A minibinder for a Bacillales PHP domain-containing protein

The starting design is a 69-residue minibinder with three helices, and it lays the second and third against its target, a PHP domain-containing protein from Bacillales. All structures and outcomes described here are computed predictions, and none comes from an experiment.

Target sequence: MNIDFHTHIKLSKKSSFSPKYCQEMVTEAKAVGLDAFALTEHFNTSNFLEVYDYLDSQFPYQEDYYSVEGLKIFPGMEVDVKEIGHILIISRRESILEMFHHLKPHLEENNFIPFSDLMNLTESFDVIKIGGHPFRPGTPLTQHEPEQLKRLDALDLNGKDLHSLGIEVNQEKCTASQRN

Starting design: SLVERYRELMEKFEREGGMTEEEAEELKDIVKMMFLELLENRGSPENKELAEAIHEGNQAILEFFLENQ

The predicted pose of the binder on its target:
């Protein structure tokens, strides 16, 4: 079973929604062999709600996901936080839409929600919270207090991050300490 | 089980401070399957162990990266 929890449709903040974008997303997911994915579109895209209006009009919703030609599409969003960083939120449709309404005052960069307030908001819902690319230099999550970061359910790491750390540790073990 | 294999990989990661590329890909696949189970069976008592295991692994990874900044 192939699953992707960090998926965007190819929309800019200025693009109008069209059914073609959703059709391309489904076609791409099938082409790469996905059985399921979470639609973690940027929360501040101008068409965020229009995607759900389209899915609701075209496809059955099975309590936790949209059933789209054998593909399972889980509702979600990607949220920018004030302290820099991206948080993926995955939940039921009703919860995503309710959280979106709470996030409307925070759509602009000069008023992004603080990380701790986002965590407080999400604790009212049954959601999965994932730290997006937490070690990428442009959007690092490592600047947050460890106790706040522990409120996340997972980190979206790539295999290079984990492999690179393994190489560094093994090199230290093999070469012994080098004196200052 | 998924939980047992996940914990096995995470124990190795904590002990050795890293993992092979193959192990990292396996871990990613396991986490995706565990999250799918959680999403499709929300609030089920059977999923409590899944959620606990994911949280433990996340803590271990986070602590490792913060110690090596």
């Amino acid at each position: 079973m192939n699953i992707d929890f960090h998926t965007h449709i190819k929309l800019s903040k200025k693009s109008s929604f069209s059914p073609k974008y959703c059709q391309e997303m489904v076609t791409e997911a099938k082409a790469v062999g996905l059985d399921a994915f979470a639609l973690t579109e940027h929360f501040n895209t101008s068409n965020f709600l229009e995607v759900y209006d389209y899915l609701d009009s075209q496809f059955p919703y099975q309590e936790d996901y949209y059933s789209v030609e054998g593909l399972k599409i889980f509702p979600g969003m990607e949220v920018d936080v004030k302290e820099i960083g991206h948080i993926l939120i995955i939940s039921r449709r009703e919860s995503i839409l309710e959280m979106f309404h709470h996030l409307k005052p925070h759509l602009e960069e000069n008023n992004f929600i603080p990380f701790s307030d986002l965590m407080n908001l999400t604790e009212s819902f049954d959601v999965i919270k994932i730290g997006g690319h937490p070690f990428r230099p442009g959007t690092p999550l490592t600047q947050h207090e460890p106790e706040q970061l522990k409120r996340l359910d997972a980190l979206d790491l790539n295999g290079k991050d984990l492999h690179s750390l393994g190489i560094e540790v093994n090199q230290e073990k093999c070469t012994a300490s080098q004196r200052n | 089980s998924l939980v047992e294999r996940y914990r096995e990989l995470m124990e190795k990661f904590e002990r050795e401070g890293g993992m092979t590329e193959e192990e990292a890909e396996e871990l990613k696949d396991i986490v995706k399957m565990m999250f799918l189970e959680l999403l499709e069976n929300r609030g089920s008592p059977e999923n409590k162990e899944l959620a606990e295991a994911i949280h433990e692994g996340n803590q271990a990874i986070l602590e490792f990266f913060l110690e090596n900044q």

On the binder's second helix, Phe35, Leu36, Leu38 and Leu39 cover a hydrophobic patch that includes target Phe5, Phe74, Ile90 and Ile128. Beside them, binder Glu40 forms a salt bridge with target Lys72, and Arg42, in the following loop, pairs with target Asp64 and Asp126. The third helix hydrogen-bonds to the target's backbone through Asn58 and Gln59, and sets nonpolar side chains against target Phe135, Leu149 and Leu165. Each candidate is compared with the working design, the best one so far, which is initially this starting design.

1. What does serine do in place of binder Glu16, a first-helix residue that only grazes target Val169? Predicted binding is about the same, and the change is set aside. Serine finds no lasting partner, while binder Phe35 picks up target Asp153. The glutamate probably contributes little from the edge of the interface.

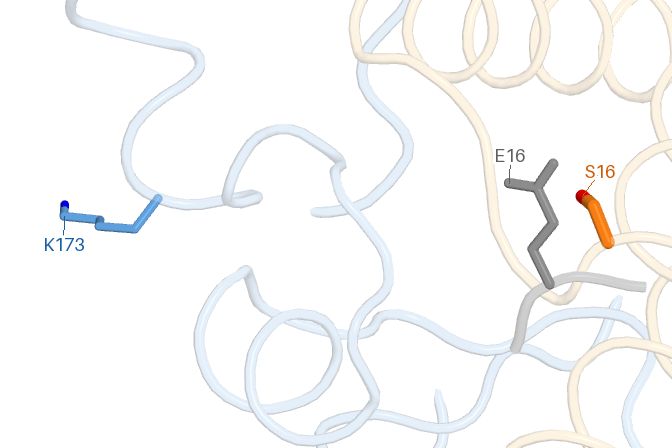
Serine (orange) in place of binder Glu16 (gray), with target Lys173 in blue. In every panel, a dashed line is a polar contact in that particular model; some don't hold up in repeat predictions, and the text doesn't count them.

2. Binder Gln59 lies against target Lys150 and hydrogen-bonds to its backbone. How does arginine fare in its place? The candidate is predicted to bind worse, so glutamine stays. The binder can no longer be placed reliably, which leaves no contacts to inspect, but a positive charge beside a lysine is a plausible liability.

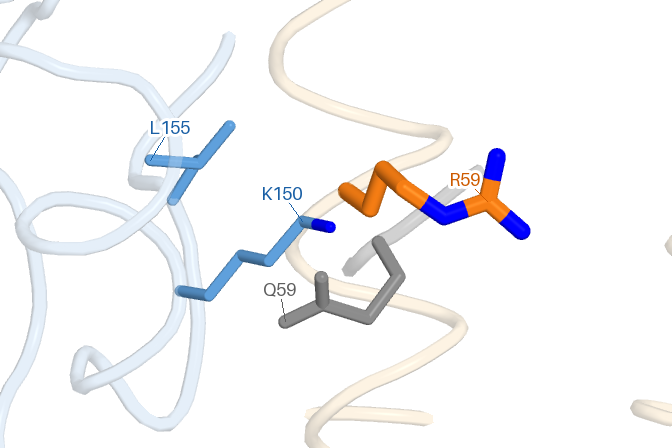
Arginine in place of binder Gln59, overlaid on the earlier pose with target Lys150 and Leu155.

3. What follows from asparagine in place of binder Lys32, which touches target Ile3 and Phe5 from the second helix and hydrogen-bonds to the Ile3 backbone? This is a predicted gain, and Asn32 enters the working design. Asparagine keeps the bond and the contact with Ile3 but lets go of Phe5. The binder shifts: its His55 meets target Lys150, while its Asn58 and Gln59 lose their original backbone bonds. A short, neutral side chain may suit this nonpolar spot, although the movement makes a single cause hard to identify.

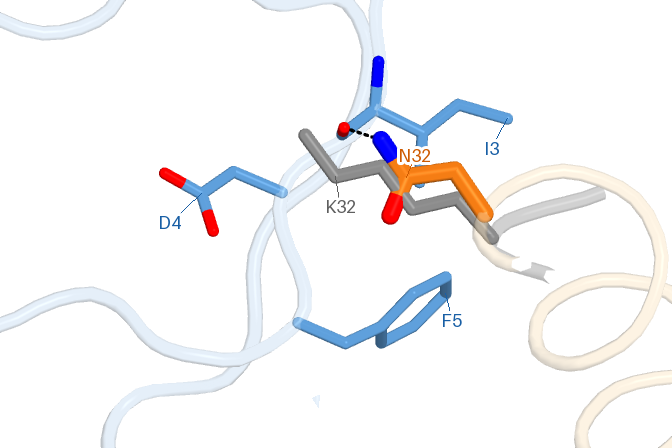
Asparagine in place of binder Lys32, with target Ile3, Asp4 and Phe5.

4. Binder Lys28, a helical turn earlier, has no consistent contact with the target. Does glutamine in its place matter? It does: the candidate is predicted to bind better and becomes the working design. Glutamine brushes target Gly159 and Lys160, and binder Met10, Met19 and Leu27 now reach target Leu162, His163 and Gly159, respectively. Removing a positive charge near Lys160 may let this side of the binder settle closer.

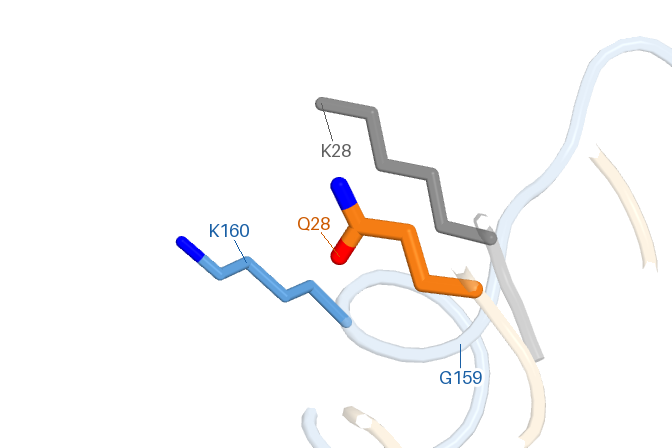
Glutamine in place of binder Lys28, with target Gly159 and Lys160.

5. What happens with tryptophan in place of binder Met10, threonine in place of Ala24 and arginine in place of Phe65? Met10 touches target Leu162, Ala24 meets target Gly159, and Phe65 rests against target Phe135, Thr142 and Leu165. Together the changes bring a predicted loss, and none is kept. Thr24 adds a hydrogen bond to the Gly159 backbone, but Trp10 has no stable partner, Arg65 loses Thr142, and binder Phe13 and Met19 come away from Leu162. The lost packing probably outweighs the new bond, though no one change can be blamed.

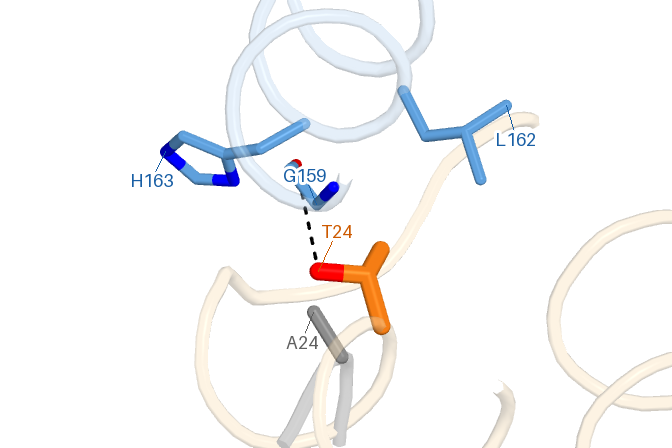
Threonine in place of binder Ala24, with target Gly159, Leu162 and His163 and the old binder overlaid on the new pose.

6. Binder Phe35 contacts target Phe5 and Ala154, binder Leu38 contacts target Ile128, and binder Gln59 contacts target Lys150. What comes of aspartate in place of both Phe35 and Gln59, with alanine in place of Leu38? The predicted loss is large, and the working design stands. No dependable binding arrangement emerges. Putting a carboxylate on a hydrophobic patch while trimming a neighboring leucine is likely to be costly, but the three effects cannot be separated.

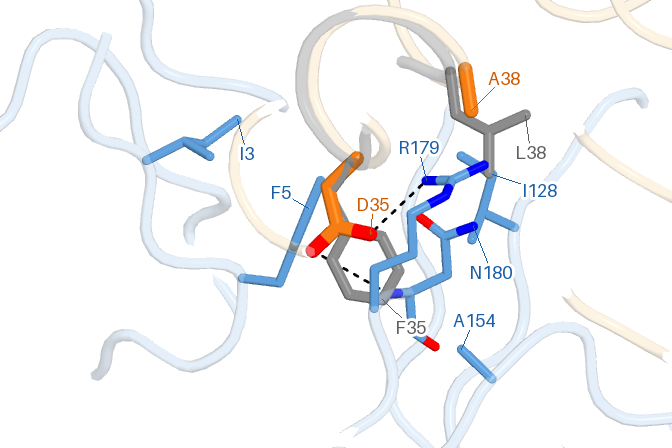
Aspartate in place of binder Phe35 and alanine in place of Leu38, with target residues including Phe5, Ile128 and Ala154.

7. How does phenylalanine do in place of binder Met19, a loop residue lying against target Leu162 and His163? It is predicted to bind worse and is dropped. The ring only skims those residues, binder Met10 and Phe13 lose Leu162, and binder Leu27 loses target Gly159. A flexible methionine may fit here in a way that a rigid ring cannot without disturbing its neighbors.

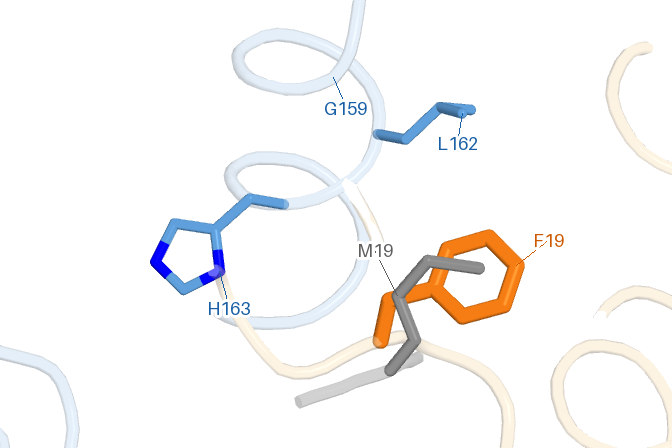
Phenylalanine in place of binder Met19, with target Gly159, Leu162 and His163.

8. What about leucine in place of binder Phe35, whose ring meets target Phe5 and Ala154? The prediction hardly moves, so phenylalanine remains. Leucine keeps both partners and adds target Ile128. Elsewhere, binder Gln28 gains a bond to the backbone of target Leu157, while some contacts around target Leu162 lapse. The position seems to call for hydrophobic bulk, which need not be aromatic.

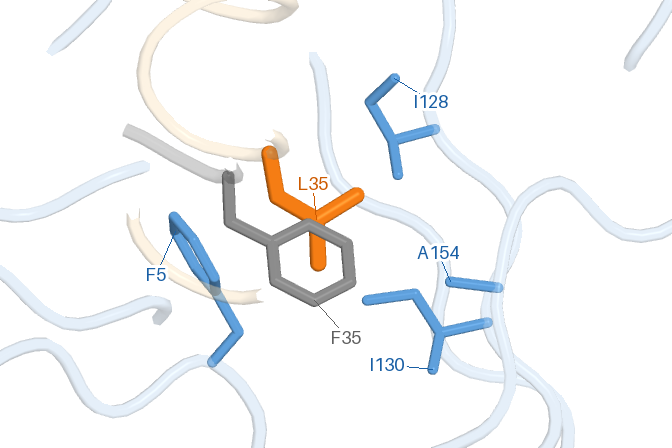
Leucine in place of binder Phe35, with target Phe5, Ile128, Ile130 and Ala154.

9. Binder Phe65, on the third helix, sits among target Phe135, Thr142 and Leu165. What is the effect of tyrosine in its place? This candidate is predicted to bind far worse and is not taken up. Its position on the target is uncertain, so contacts offer no explanation. Tyrosine's added hydroxyl needs room and either water or a polar partner, and whether it finds them may depend on the rest of the binder.

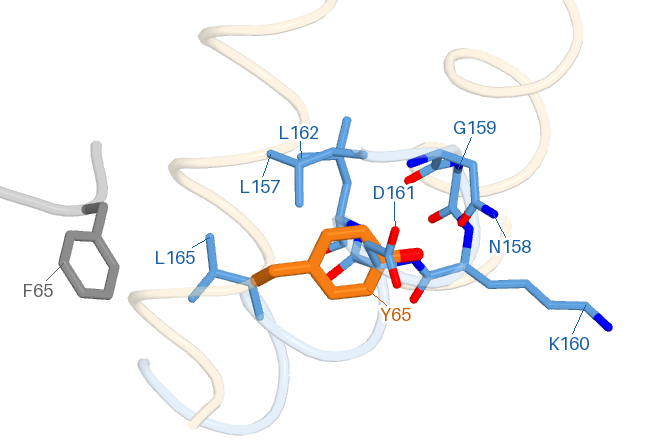
Tyrosine in place of binder Phe65, overlaid on the earlier pose with target Leu157 through Leu162 and Leu165.

10. What results from threonine in place of binder Asn32, aspartate in place of Glu40 and alanine in place of Phe65? Asn32 touches target Ile3, Glu40 lies on target Phe74 and pairs with Lys72, and Phe65 meets target Phe135, Thr142 and Leu165. A large predicted loss rules the set out, and no trustworthy placement is found. Removing the ring and shortening the acid could weaken two separate parts of the interface, although each change's share is unknown.

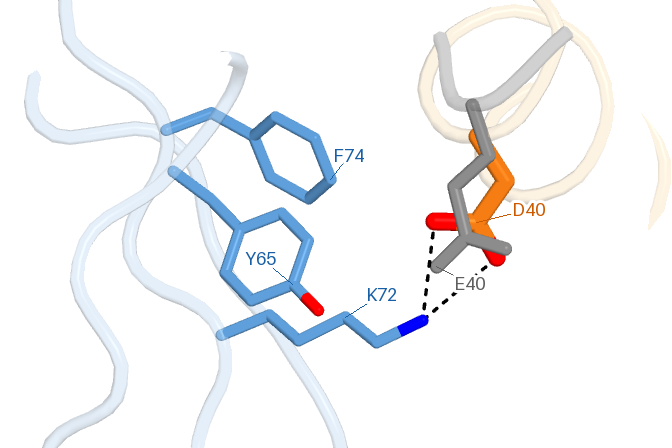
Aspartate in place of binder Glu40, with target Tyr65, Lys72 and Phe74.

11. Binder Gln59 now rests on target Lys150 without its original hydrogen bond. How does methionine fare in its place? The candidate is predicted to bind better, and Met59 joins the working design. Methionine keeps Lys150 and reaches target Leu155, while binder Gln28 and His55 gain bonds to the backbone of target Gly159 and Lys150, respectively. A few other contacts fade. An uncharged, flexible chain probably suits the leucine and the hydrocarbon stem of the lysine, which also fits the loss with arginine.

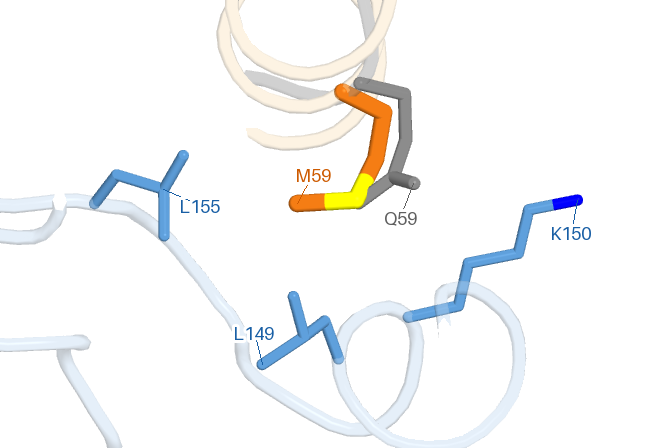
Methionine in place of binder Gln59, with target Leu149, Lys150 and Leu155.

12. Does valine in place of binder Leu38, which leans on target Ile128, make a difference? Predicted binding stays about level, and leucine is retained. The shorter valine only just reaches Ile128, suggesting that close packing at this position is not essential.

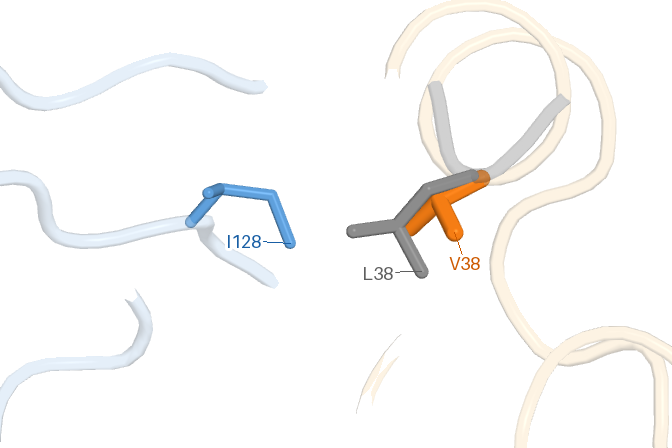
Valine in place of binder Leu38, with target Ile128.

13. What happens with leucine in place of binder Glu40, aspartate in place of Asn58 and tyrosine in place of Phe65? Glu40 has its salt bridge to target Lys72 and touches Phe74; Asn58 touches target Ala154 and bonds to the Leu155 backbone; Phe65 meets target Phe135, Thr142 and Leu165. The result is a large predicted gain, and all three pass into the working design. Leu40 gives up the salt bridge but lies against target Tyr65, Lys72 and Phe74. Binder Asp58 and Tyr65 keep their predecessors' contacts, and Met59 adds target Leu149. Leucine among aromatic rings is an appealing explanation, but no candidate isolates it. The same tyrosine brought a large loss in candidate 9, so its effect appears to depend on the surrounding sequence, in a way the contacts do not reveal.

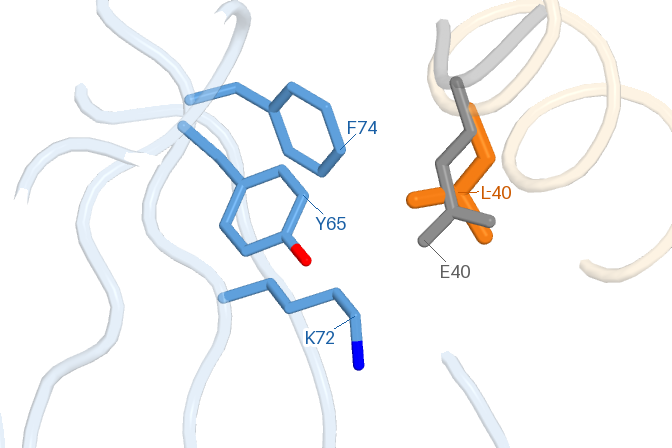
Leucine in place of binder Glu40, with target Tyr65, Lys72 and Phe74.

14. Binder Leu36 touches target Phe74, binder Ile54 touches target Ala154, and binder Tyr65 touches target Phe135, Thr142 and Leu165. What comes of tyrosine in place of both Leu36 and Ile54, with tryptophan in place of Tyr65? The combination is predicted to bind worse and is discarded. Tyr36 reaches target Met1, Ile3 and Ala36 and hydrogen-bonds to Lys72, but leaves Phe74. The other two keep their partners, while binder Leu38, Met59 and Leu66 lose target Ile128, Leu149 and Thr142, respectively. The added bulk may hold neighboring side chains off the surface.

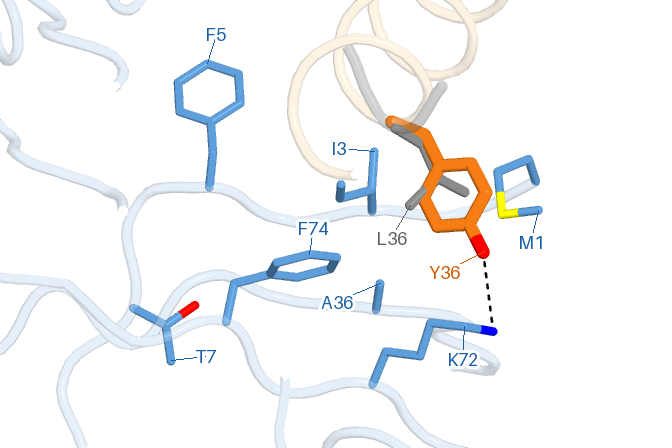
Tyrosine in place of binder Leu36, with target residues including Met1, Ile3, Ala36, Lys72 and Phe74.

15. How does the binder do with methionine in place of Phe35, lysine in place of Leu38 and aspartate in place of Asn68? Phe35 now lies on target Ile128 and Ile130, Leu38 on target Ile128, and Asn68 on target Val169. The predicted loss is large, so the working design is unchanged. Met35 keeps both isoleucines and adds target Phe5, and Lys38 forms a salt bridge with target Asp153, but Asp68 sits near target Glu168. The binder shifts, separating its Met10 from target Leu162 and its Gln28 from target Asn158 and Gly159. Repulsion between the acids and the lost contacts may together outweigh the salt bridge.

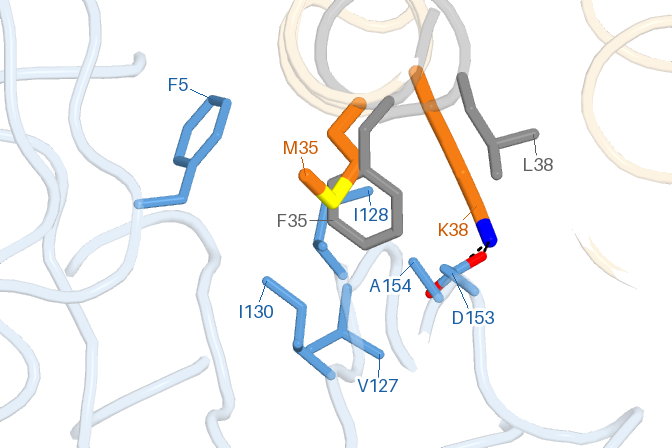
Methionine in place of binder Phe35 and lysine in place of Leu38, with target residues including Phe5, Ile128, Ile130 and Asp153 and the old binder overlaid on the new pose.

16. What does glutamate do in place of binder Met33, a second-helix residue with no regular target partner? There is no appreciable predicted gain or loss, and methionine stays. Binder Leu39 picks up target Phe5, but the glutamate itself remains out of contact, which probably explains why its charge is tolerated.

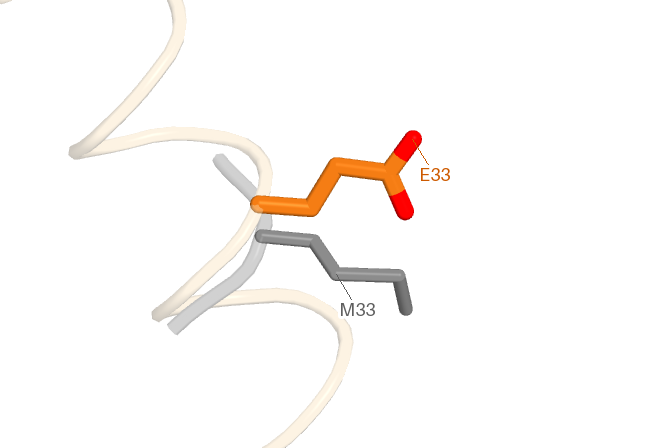
Glutamate in place of binder Met33, with no target residue near enough to draw.

17. And aspartate in place of binder Glu16, which by now makes no persistent contact with the target? The candidate is predicted to bind about as well and is not adopted. Aspartate is just as detached, in keeping with the neutral result for serine here.

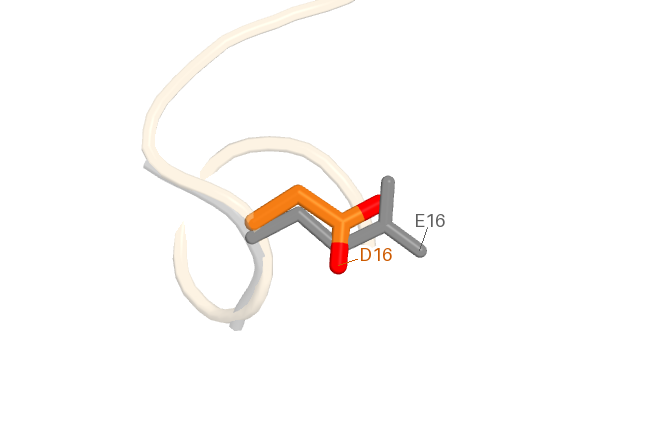
Aspartate in place of binder Glu16, with no target residue within drawing range.

18. Binder Leu66, near the end of the third helix, touches target Thr142. What does tyrosine bring in its place? Predicted binding is essentially unchanged, and leucine is kept. Tyrosine holds the contact and adds a hydrogen bond to the Thr142 backbone. Binder Leu62 gains target Phe135 and Leu155, but binder Tyr65 loses target Leu165, so the gains and the loss may cancel.

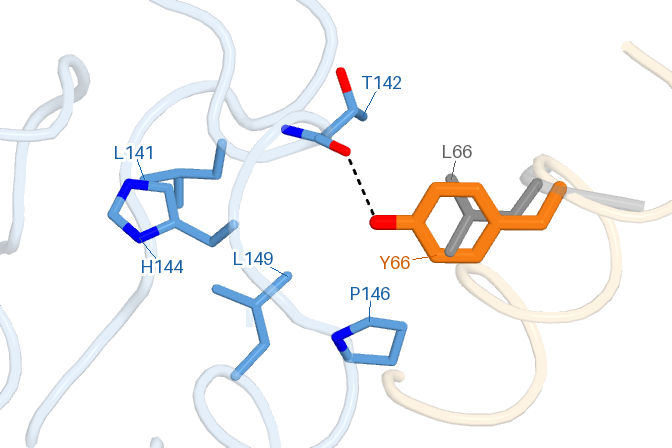
Tyrosine in place of binder Leu66, with target residues including Thr142, Pro146 and Leu149.

The best design overall is candidate 13, which has a confidently modelled interface and is predicted to bind far better than the start. It carries Gln28, Asn32, Leu40, Asp58, Met59 and Tyr65.

Final design: SLVERYRELMEKFEREGGMTEEEAEELQDIVNMMFLELLLNRGSPENKELAEAIHEGDMAILEFYLENQ

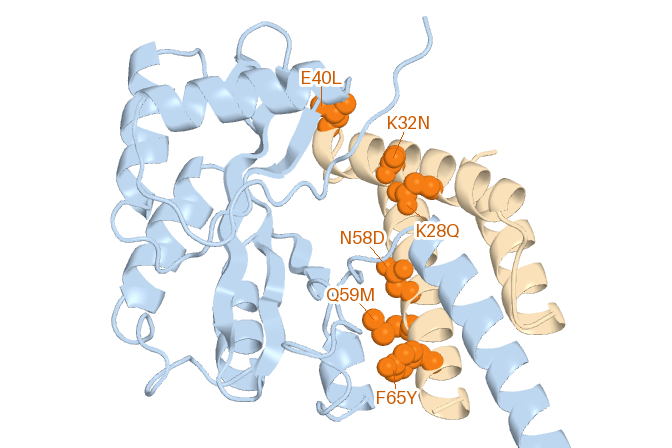
The final complex, with the target pale blue, the binder pale orange and the side chains that differ from the start shown as orange spheres.

Against this target, the predictions favor a nonpolar face on the second helix, with binder positions 35, 36, 38, 39 and 40 covering target Tyr65, Phe74, Ile90, Ile128 and Ile130. Phenylalanine or leucine serves at 35, leucine or valine serves at 38, and the best design has leucine at the others. Earlier on that helix, neutral amides are preferred to lysine at 28 and 32.

On the third helix, they favor methionine at 59, against target Leu149, Lys150 and Leu155. The best designs keep a small polar side chain at 58, bonded to the target's backbone, and an aromatic ring at 65 beside target Phe135 and Leu165, although tyrosine there depends on context. Binder Met10, Phe13 and Met19 gather around target Leu162, with methionine preferred to a ring at 19, while positions 16 and 33 seem to matter little.

The predictions argue against arginine at 59 and, less firmly because the changes came in groups, against charges on the hydrophobic patches, an acid near target Glu168 and several enlarged side chains at once. They give little reward for a new hydrogen bond or salt bridge that comes at the expense of packing elsewhere.